Engineer: The target is a bacterial carboxymuconolactone decarboxylase family protein: MRRSAMSYAIHDKQSAPEASREVLEQAEQAYGFVPNLFGVLAESPAALRAYTAVTDILQHAGLNPVEQQVVMLTVSADNGCTYCVGAHSGLAQMVKMDPAVLEALREQRELPDAKLEVLRRFTLAVLSHRGWVPEAELQTFHEAGYGQREVLDVITIVALKTLSNYTNHIAGTPLDQAFAGLEWEPARATG

The starting minibinder is: QTKREKYREELLRLFDEWTNGEGSPELFNAILTTFSKYLRTGDDDDDDDEEIYRMLERIASFL

Backbone model:
């Protein structure tokens, strides 16, 4: 059963709680529109601010922009978030992700880059084990050149995407027209 | 004129629209779509197109 957004507003700068308006105004100025996710989150100024604060802090992460989008897309596809896979496909293109890597992420298949595939596998291990990552998988991650900083960066992105993915599941957030052509559905057992 | 040169010219035109006017979801999508096509012509290797990437970074860095 699809969860409906019948009761969730997609706020704009005029309808949002006052504490959310500055963030929505900044988004409008930056993008020319308020992303629907931000409009939904705005009902809780704390949720909206948490999302944007963590997103901003990730500029200082050890994971580079492409690696961050690998983690964002891995989590979002694993959680089945159609909105976030669509939006992050667009952002991945803007950070010059190899189209073959993006396609593999959207299909939830092995990536054609060995180091990025280790990152994807580790991210999946964090999700499936709820953080209790087996020692062997952690060792593989470290052997690929990722340290404790990147372990914590992955966890930070998992937290961020849990906030957005679960919000979108409950609210039924529609994908913005800005991401037209990037629509995504969870993989099916047959092709 | 190659397909890559055409896409580059289109990107610069779209960035000019962005800079001189209000952004929109349609303009954002046009930039994404044209950049995706530009990337697929993929022979850019030695020729760092700093102007295109600087403009994309400016758009992507606004929250």
């Amino acid at each position: 059963m699809r969860r409906s957004a019948m009761s969730y507003a997609i706020h704009d700068k005029q309808s949002a709680p006052e504490a959310s308006r500055e963030v929505l105004e900044q988004a409008e100025q930056a993008y020319g529109f308020v992303p629907n996710l931000f409009g939904v989150l705005a009902e809780s100024p704390a949720a909206l601010r948490a999302y944007t604060a963590v997103t901003d802090i990730l500029q200082h992460a050890g994971l580079n922009p492409v690696e961050q989008q690998v983690v964002m897309l891995t989590v979002s596809a694993d959680n089945g978030c159609t909105y976030c896979v669509g939006a992050h496909s667009g952002l991945a293109q803007m950070v010059k992700m190899d189209p073959a890597v993006l396609e593999a992420l959207r299909e939830q298949r092995e990536l054609p880059d060995a180091k990025l595939e280790v990152l994807r596998r580790f991210t999946l291990a964090v999700l499936s084990h709820r953080g209790w990552v087996p020692e062997a998988e952690l060792q593989t991650f470290h052997e690929a050149g990722y340290g404790q900083r990147e372990v914590l960066d992955v966890i930070t992105i998992v937290a961020l995407k849990t906030l957005s993915n679960y919000t979108n599941h409950i609210a039924g957030t529609p994908l913005d027209q800005a991401f037209a052509g990037l629509e995504w559905e969870p993989a099916r057992a047959t092709g | 004129q190659t397909k890559r040169e055409k896409y580059r010219e289109e990107l610069l035109r779209l960035f000019d629209e962005w800079t001189n006017g209000e952004g929109s979801p349609e303009l954002f999508n046009a930039i994404l779509t044209t950049f995706s096509k530009y990337l697929r012509t993929g022979d850019d290797d030695d020729d760092d197109d700093e102007e295109i990437y600087r403009m994309l970074e400016r758009i992507a860095s606004f929250l």

Analyst: All structures and binding outcomes here are computed, not measured.

Engineer: The first trial is S36→T + L56→A. The binder's S36 grazes target Q93, and its L56 grazes target M94. What happens?

Analyst: Predicted affinity increases, and this becomes the reference. T36 hydrogen-bonds to Q93, while A56 still brushes M94. Binder F35 and L39 gain contact with target K96, though binder F28 leaves M94. The hydrogen bond may help, but neither mutation is tested alone.

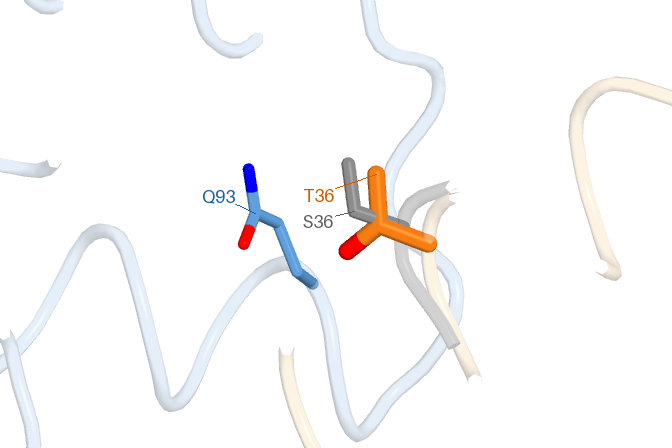
S36→T beside target Q93, with the old side chain gray, the new one orange and target residues blue. Only one of the repeated predictions is pictured each time, with dashes for its possible hydrogen bonds; only those that persist from model to model count as bonds in the text.

Engineer: What about L32→W + A56→F? Binder L32 rests against target G90, Q93 and M94, and A56 skims M94.

Analyst: Computed binding goes down sharply, with no reliable placement of the binder. Both mutations add large rings near M94, so crowding is plausible.

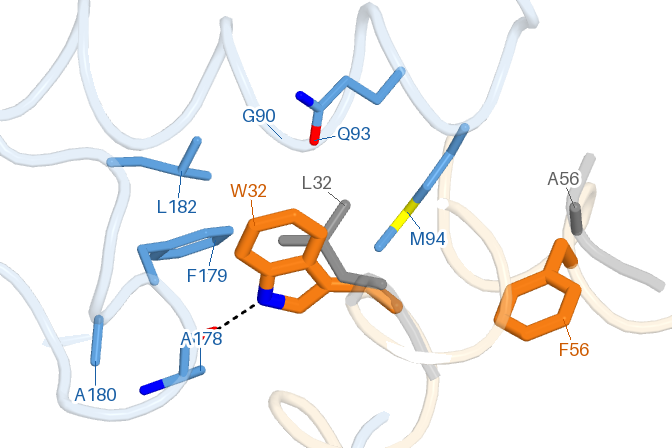
L32→W + A56→F with target G90, Q93, M94 and nearby residues.

Engineer: Next is P25→M + F35→A + T36→H. On the target, P25 contacts F33, Q177 and A178, F35 covers Q93, M94 and K96, and T36 hydrogen-bonds to Q93.

Analyst: The set is computed to be strongly unfavorable, and no convincing complex forms. Three contact points change together, so the cause is unclear.

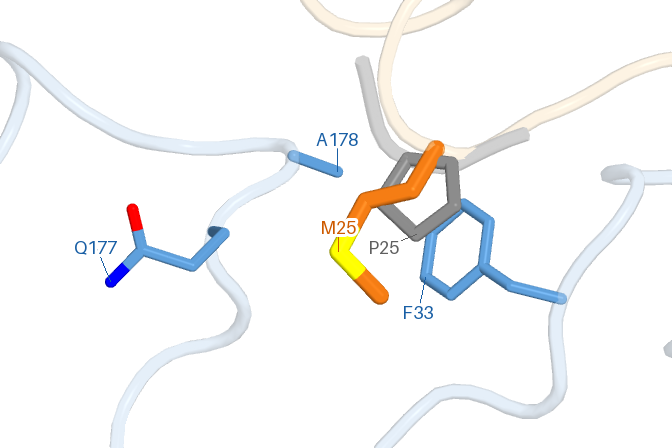
P25→M near target F33, Q177 and A178.

Engineer: And F28→Y + L63→V? F28 lies against target F33, A178 and F179. L63 touches target Y31, P35, F38, L91 and F179, and makes a backbone hydrogen bond to Y31.

Analyst: Predicted affinity is about unchanged, so the reference stays. Y28 keeps the same partners, presumably because the ring survives. V63 packs only against Y31, but its backbone bonds to both Y31 and target Y51, perhaps offsetting the lost packing.

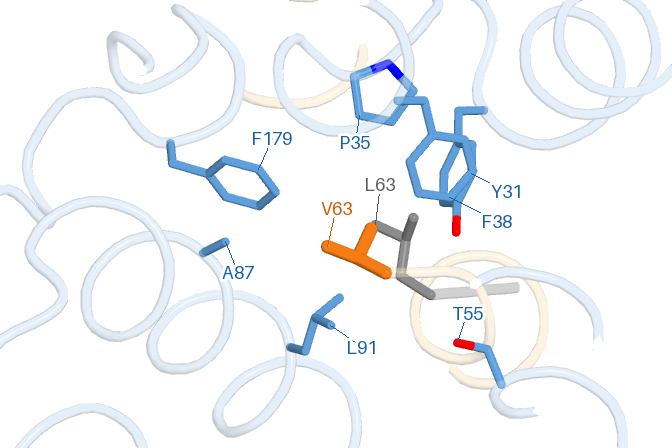
L63→V among target Y31, P35, F38, L91, F179 and neighbors.

Engineer: How does N29→H fare? N29 touches target A178 and hydrogen-bonds to the backbone of A178 and A180.

Analyst: Computed binding goes down. H29 packs against both alanines but bonds only to A180. Asparagine's amide may fit this loop's backbone better than a histidine ring does here.

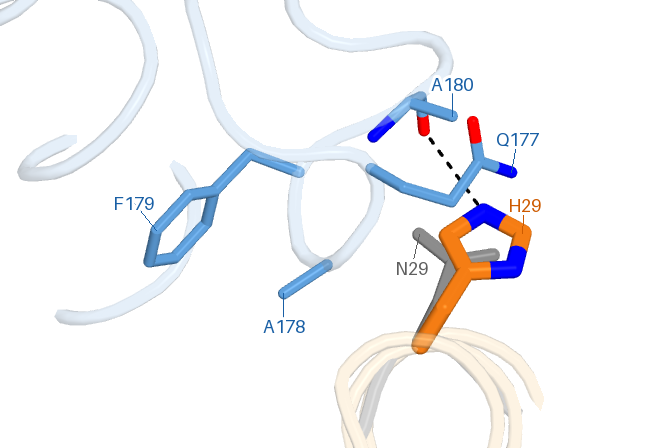
N29→H beside target residues Q177 to A180.

Engineer: Then L32→K, replacing the leucine against target G90, Q93 and M94?

Analyst: That is computed to be unfavorable. K32 keeps G90 and M94 and reaches target L182, but leaves Q93. Binder F35 also loses Q93, T36 loses its hydrogen bond, and F62 loses target A30. A charge probably suits this largely nonpolar patch poorly.

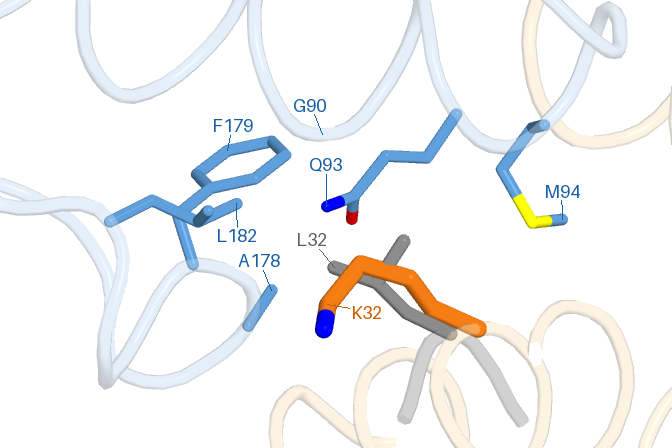
L32→K with target G90, Q93, M94, L182 and neighbors.

Engineer: What does P25→I do, where the proline meets target F33, Q177 and A178?

Analyst: Predicted affinity decreases steeply, leaving no trustworthy binding geometry. This single mutation suggests that the start of the binder's second helix has little room for a bulky, branched side chain.

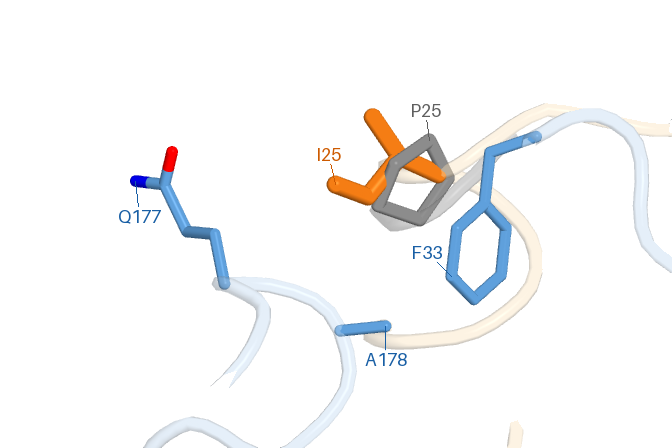
P25→I near target F33, Q177 and A178.

Engineer: Consider P25→L + F62→Y. P25 has those same partners, and F62 sits against target A30 and Y31, with a backbone hydrogen bond to Y31.

Analyst: Computed binding goes far down, and the binder cannot be placed with confidence. Bulk at 25 could explain it, leaving the tyrosine's effect unknown.

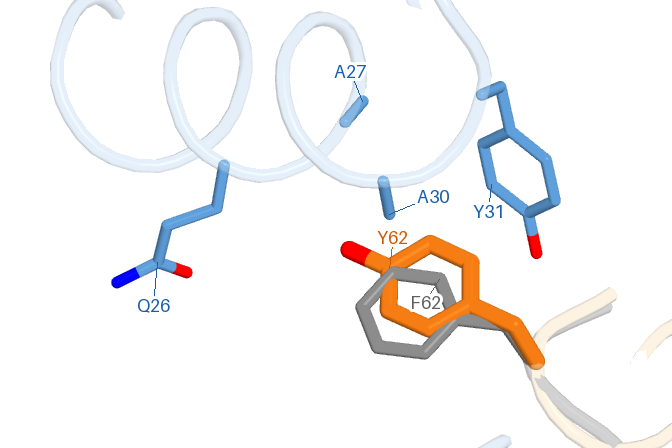
F62→Y near target Q26, A27, A30 and Y31.

Engineer: And E26→K? The binder's glutamate only just reaches target Q177.

Analyst: Predicted affinity decreases. K26 touches Q177 just as lightly, so the contacts don't explain the result. The charge reversal might matter.

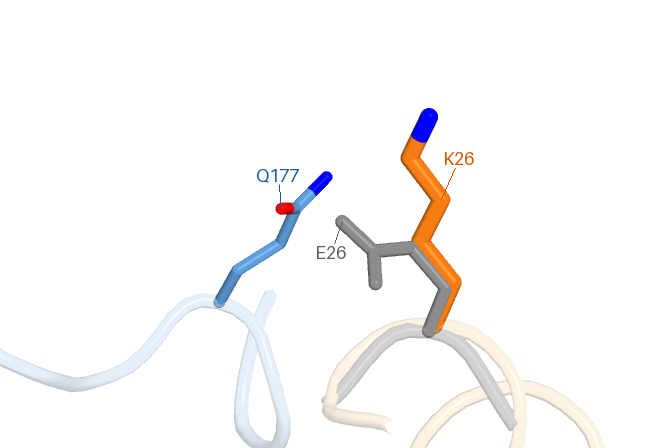
E26→K beside target Q177.

Engineer: Now P25→V + Y53→F. P25 meets target F33, Q177 and A178, while Y53 leans on target K96.

Analyst: The pair is computed to be highly unfavorable, with no dependable bound arrangement. Valine branches near the backbone, like isoleucine, and may fit as poorly. The loss of Y53's hydroxyl can't be judged separately.

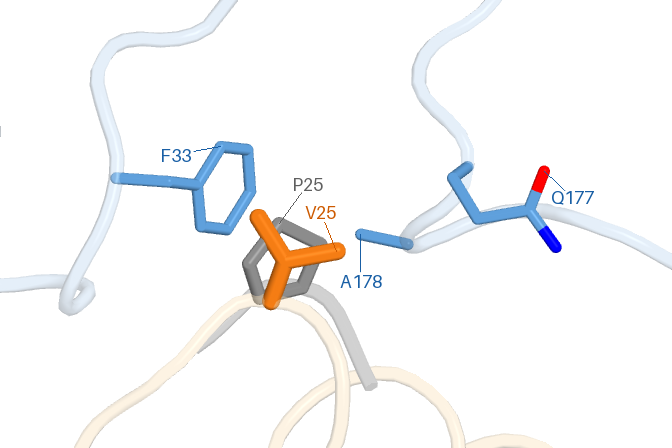
P25→V near target F33, Q177 and A178.

Engineer: What about P25→R + F28→A? Both original residues touch target F33 and A178, with P25 also on Q177 and F28 on F179.

Analyst: A large decrease in predicted affinity follows, and the complex is left undefined. Arginine adds bulk and charge while alanine removes a ring from between two target phenylalanines. Either could be responsible.

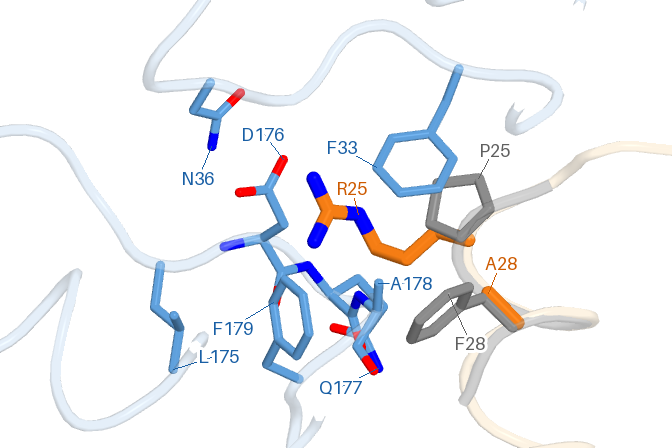
P25→R + F28→A laid onto the reference's pose, near target F33, Q177, A178, F179 and neighbors.

Engineer: Next, L63→I. The leucine contacts target Y31, P35, F38, L91 and F179, with its backbone bonded to Y31.

Analyst: Computed binding holds about level, and the reference is kept. I63 retains every partner except F38 and adds a backbone hydrogen bond to target Y51. The binder's terminus seems to accept various aliphatic shapes.

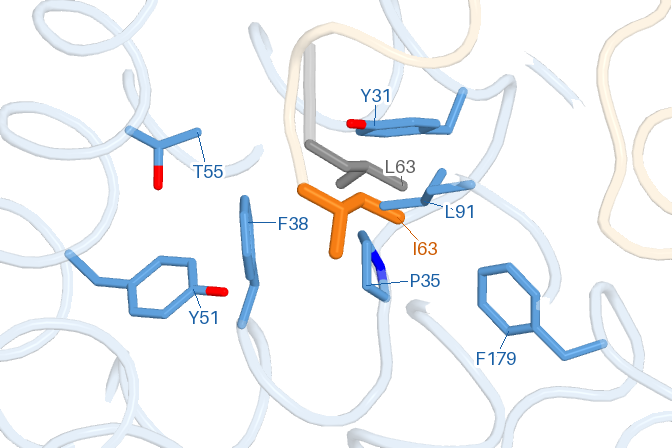
L63→I among target Y31, P35, F38, Y51, L91, F179 and T55.

Engineer: How about N29→H + F35→Y + I59→L? N29 bonds to the target backbone at A178 and A180, F35 covers target Q93, M94 and K96, and I59 touches M94.

Analyst: Predicted affinity increases, and all three enter the reference. H29 again packs against both alanines and bonds only to A180. Y35 keeps M94 and K96, and L59 keeps M94. Binder F28 regains M94, while L63 stops packing against target Y31. Since N29→H alone is computed to be unfavorable, the gain probably comes from the other mutations or the combination, perhaps through a better fit around M94.

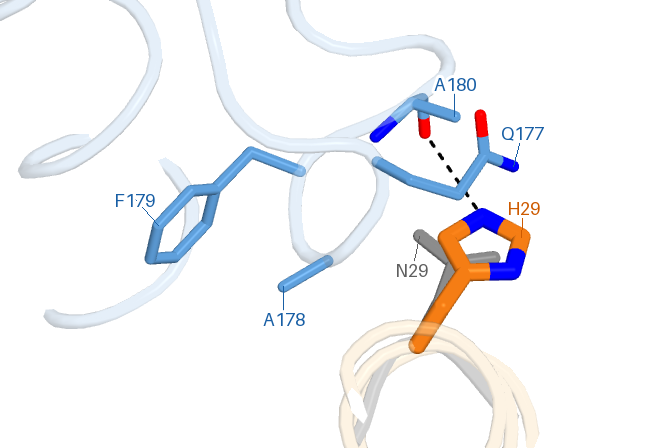
N29→H alongside target Q177, A178, F179 and A180.

Engineer: Then F62→I? In this reference, F62 nestles against target Y31, F33, P35 and L91.

Analyst: Computed binding goes up, making this the reference. I62 keeps all four partners, and binder S61 gains backbone and side-chain hydrogen bonds to Y31. The smaller hydrophobic residue may let the helix end settle closer.

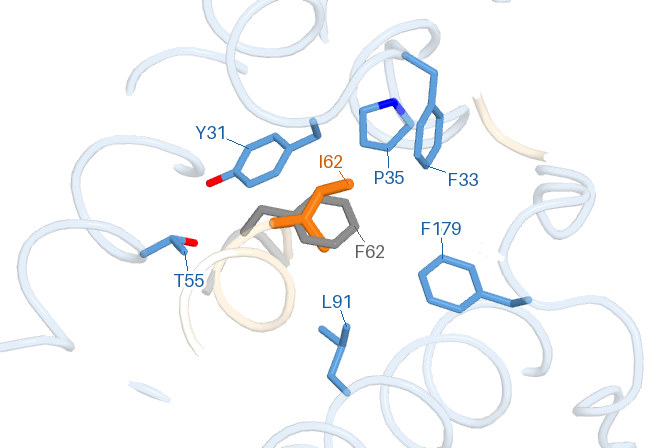
F62→I among target Y31, F33, P35, L91 and neighbors.

Engineer: What of F28→S + H29→Y + A56→M? F28 touches target F33, M94, A178 and F179, H29 touches A178 and A180, and A56 touches M94.

Analyst: Together they are computed to be very unfavorable, yielding no credible complex. Losing F28's hydrophobic ring is a likely cause, though the two enlarged side chains could also clash.

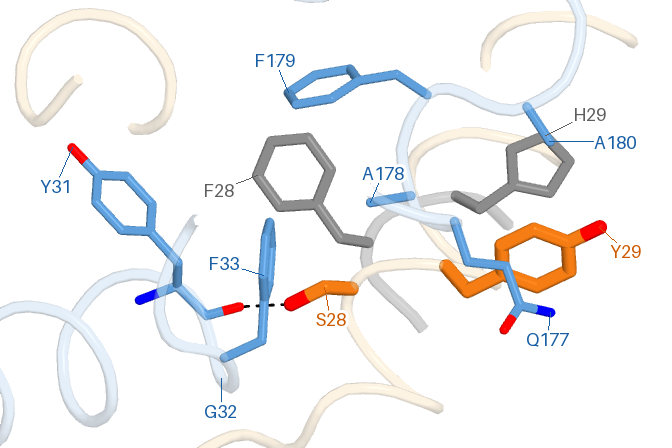
F28→S + H29→Y near target F33, A178, F179, A180 and neighbors.

Engineer: And G23→A + P25→A + S61→R? G23 grazes target G32, P25 rests on target F33, and S61 hydrogen-bonds to target Y31.

Analyst: Predicted affinity stays about the same, so none is carried forward. A23 brushes Y31 and G32, and A25 keeps F33. R61 loses the hydrogen bonds and only skims target Y31, T55 and Q59. Position 25 may therefore need a compact residue more than proline itself, and S61's bonds appear dispensable in this combination.

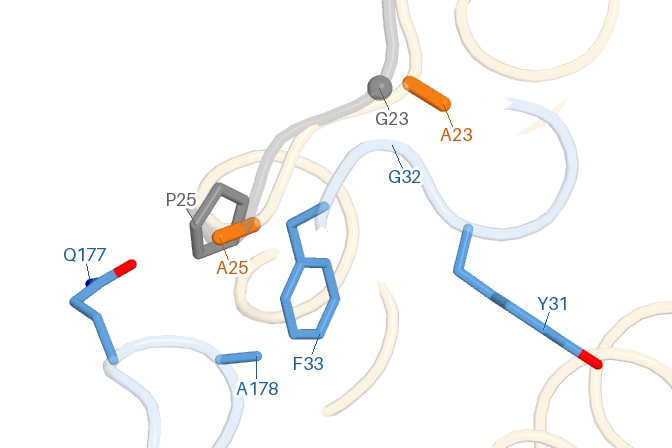
G23→A + P25→A near target Y31, G32, F33, Q177 and A178.

Engineer: What happens with H29→F + T36→Y + L39→Y? H29 lies against target A178 and A180, T36 bonds to target Q93, and L39 touches target K96.

Analyst: Computed binding goes down substantially. F29 and Y39 keep their predecessors' partners. Y36 packs against Q93 without the hydrogen bond, and binder Y35 also reaches Q93. The lost bond or the bulk of three larger rings may be the cost.

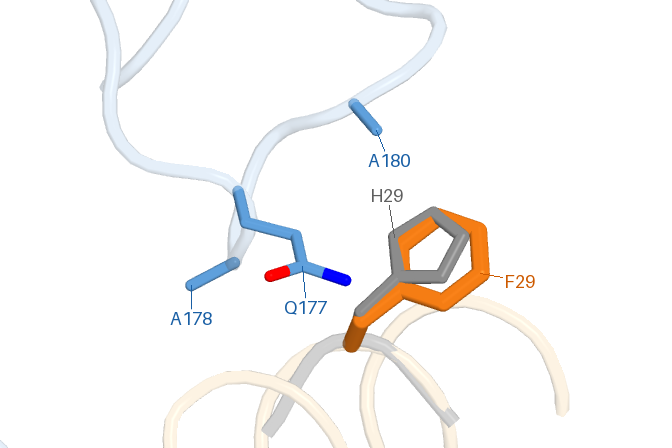
H29→F beside target Q177, A178 and A180.

Engineer: Which design comes out best overall?

Analyst: The one carrying N29→H + F35→Y + S36→T + L56→A + I59→L + F62→I, with predicted affinity far above the start and a confidently modelled interface: QTKREKYREELLRLFDEWTNGEGSPELFHAILTTYTKYLRTGDDDDDDDEEIYRMAERLASIL

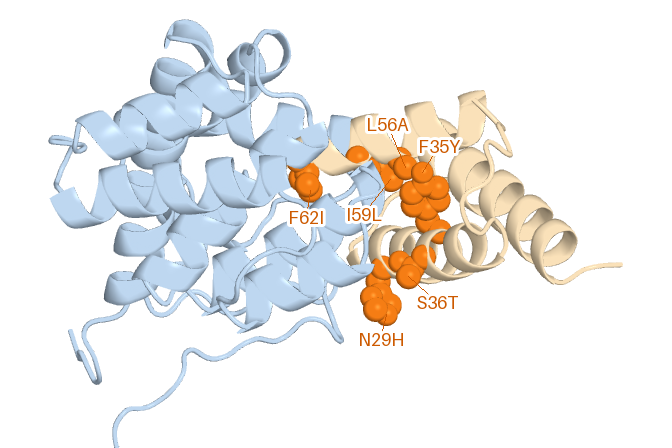
The final complex, with the target pale blue, the binder pale orange and side chains that differ from the start as orange spheres.

Engineer: So what does this target want from a binder?

Analyst: The predictions favor well-fitted hydrophobic packing over two neighboring patches. Target M94 is surrounded by an aromatic at binder 28, which also meets target F33 and F179, leucines at 32 and 59, tyrosine at 35 and alanine at 56. The patch around target Y31, P35 and L91 favors isoleucine over phenylalanine at binder 62, and accepts leucine, isoleucine or valine at 63.

Around these, the best design keeps a compact residue at 25 against target F33, threonine at 36 bonded to target Q93, and Y35, L39 and Y53 against target K96. Its H29 touches target A178 and A180 but shows no benefit alone.

The predictions argue against bulky or branched residues at 25 and lysine at 26 or 32. Less certainly, because these mutations come in groups, they also disfavor removing the ring at 28 and putting large side chains at 32, 36 or 56.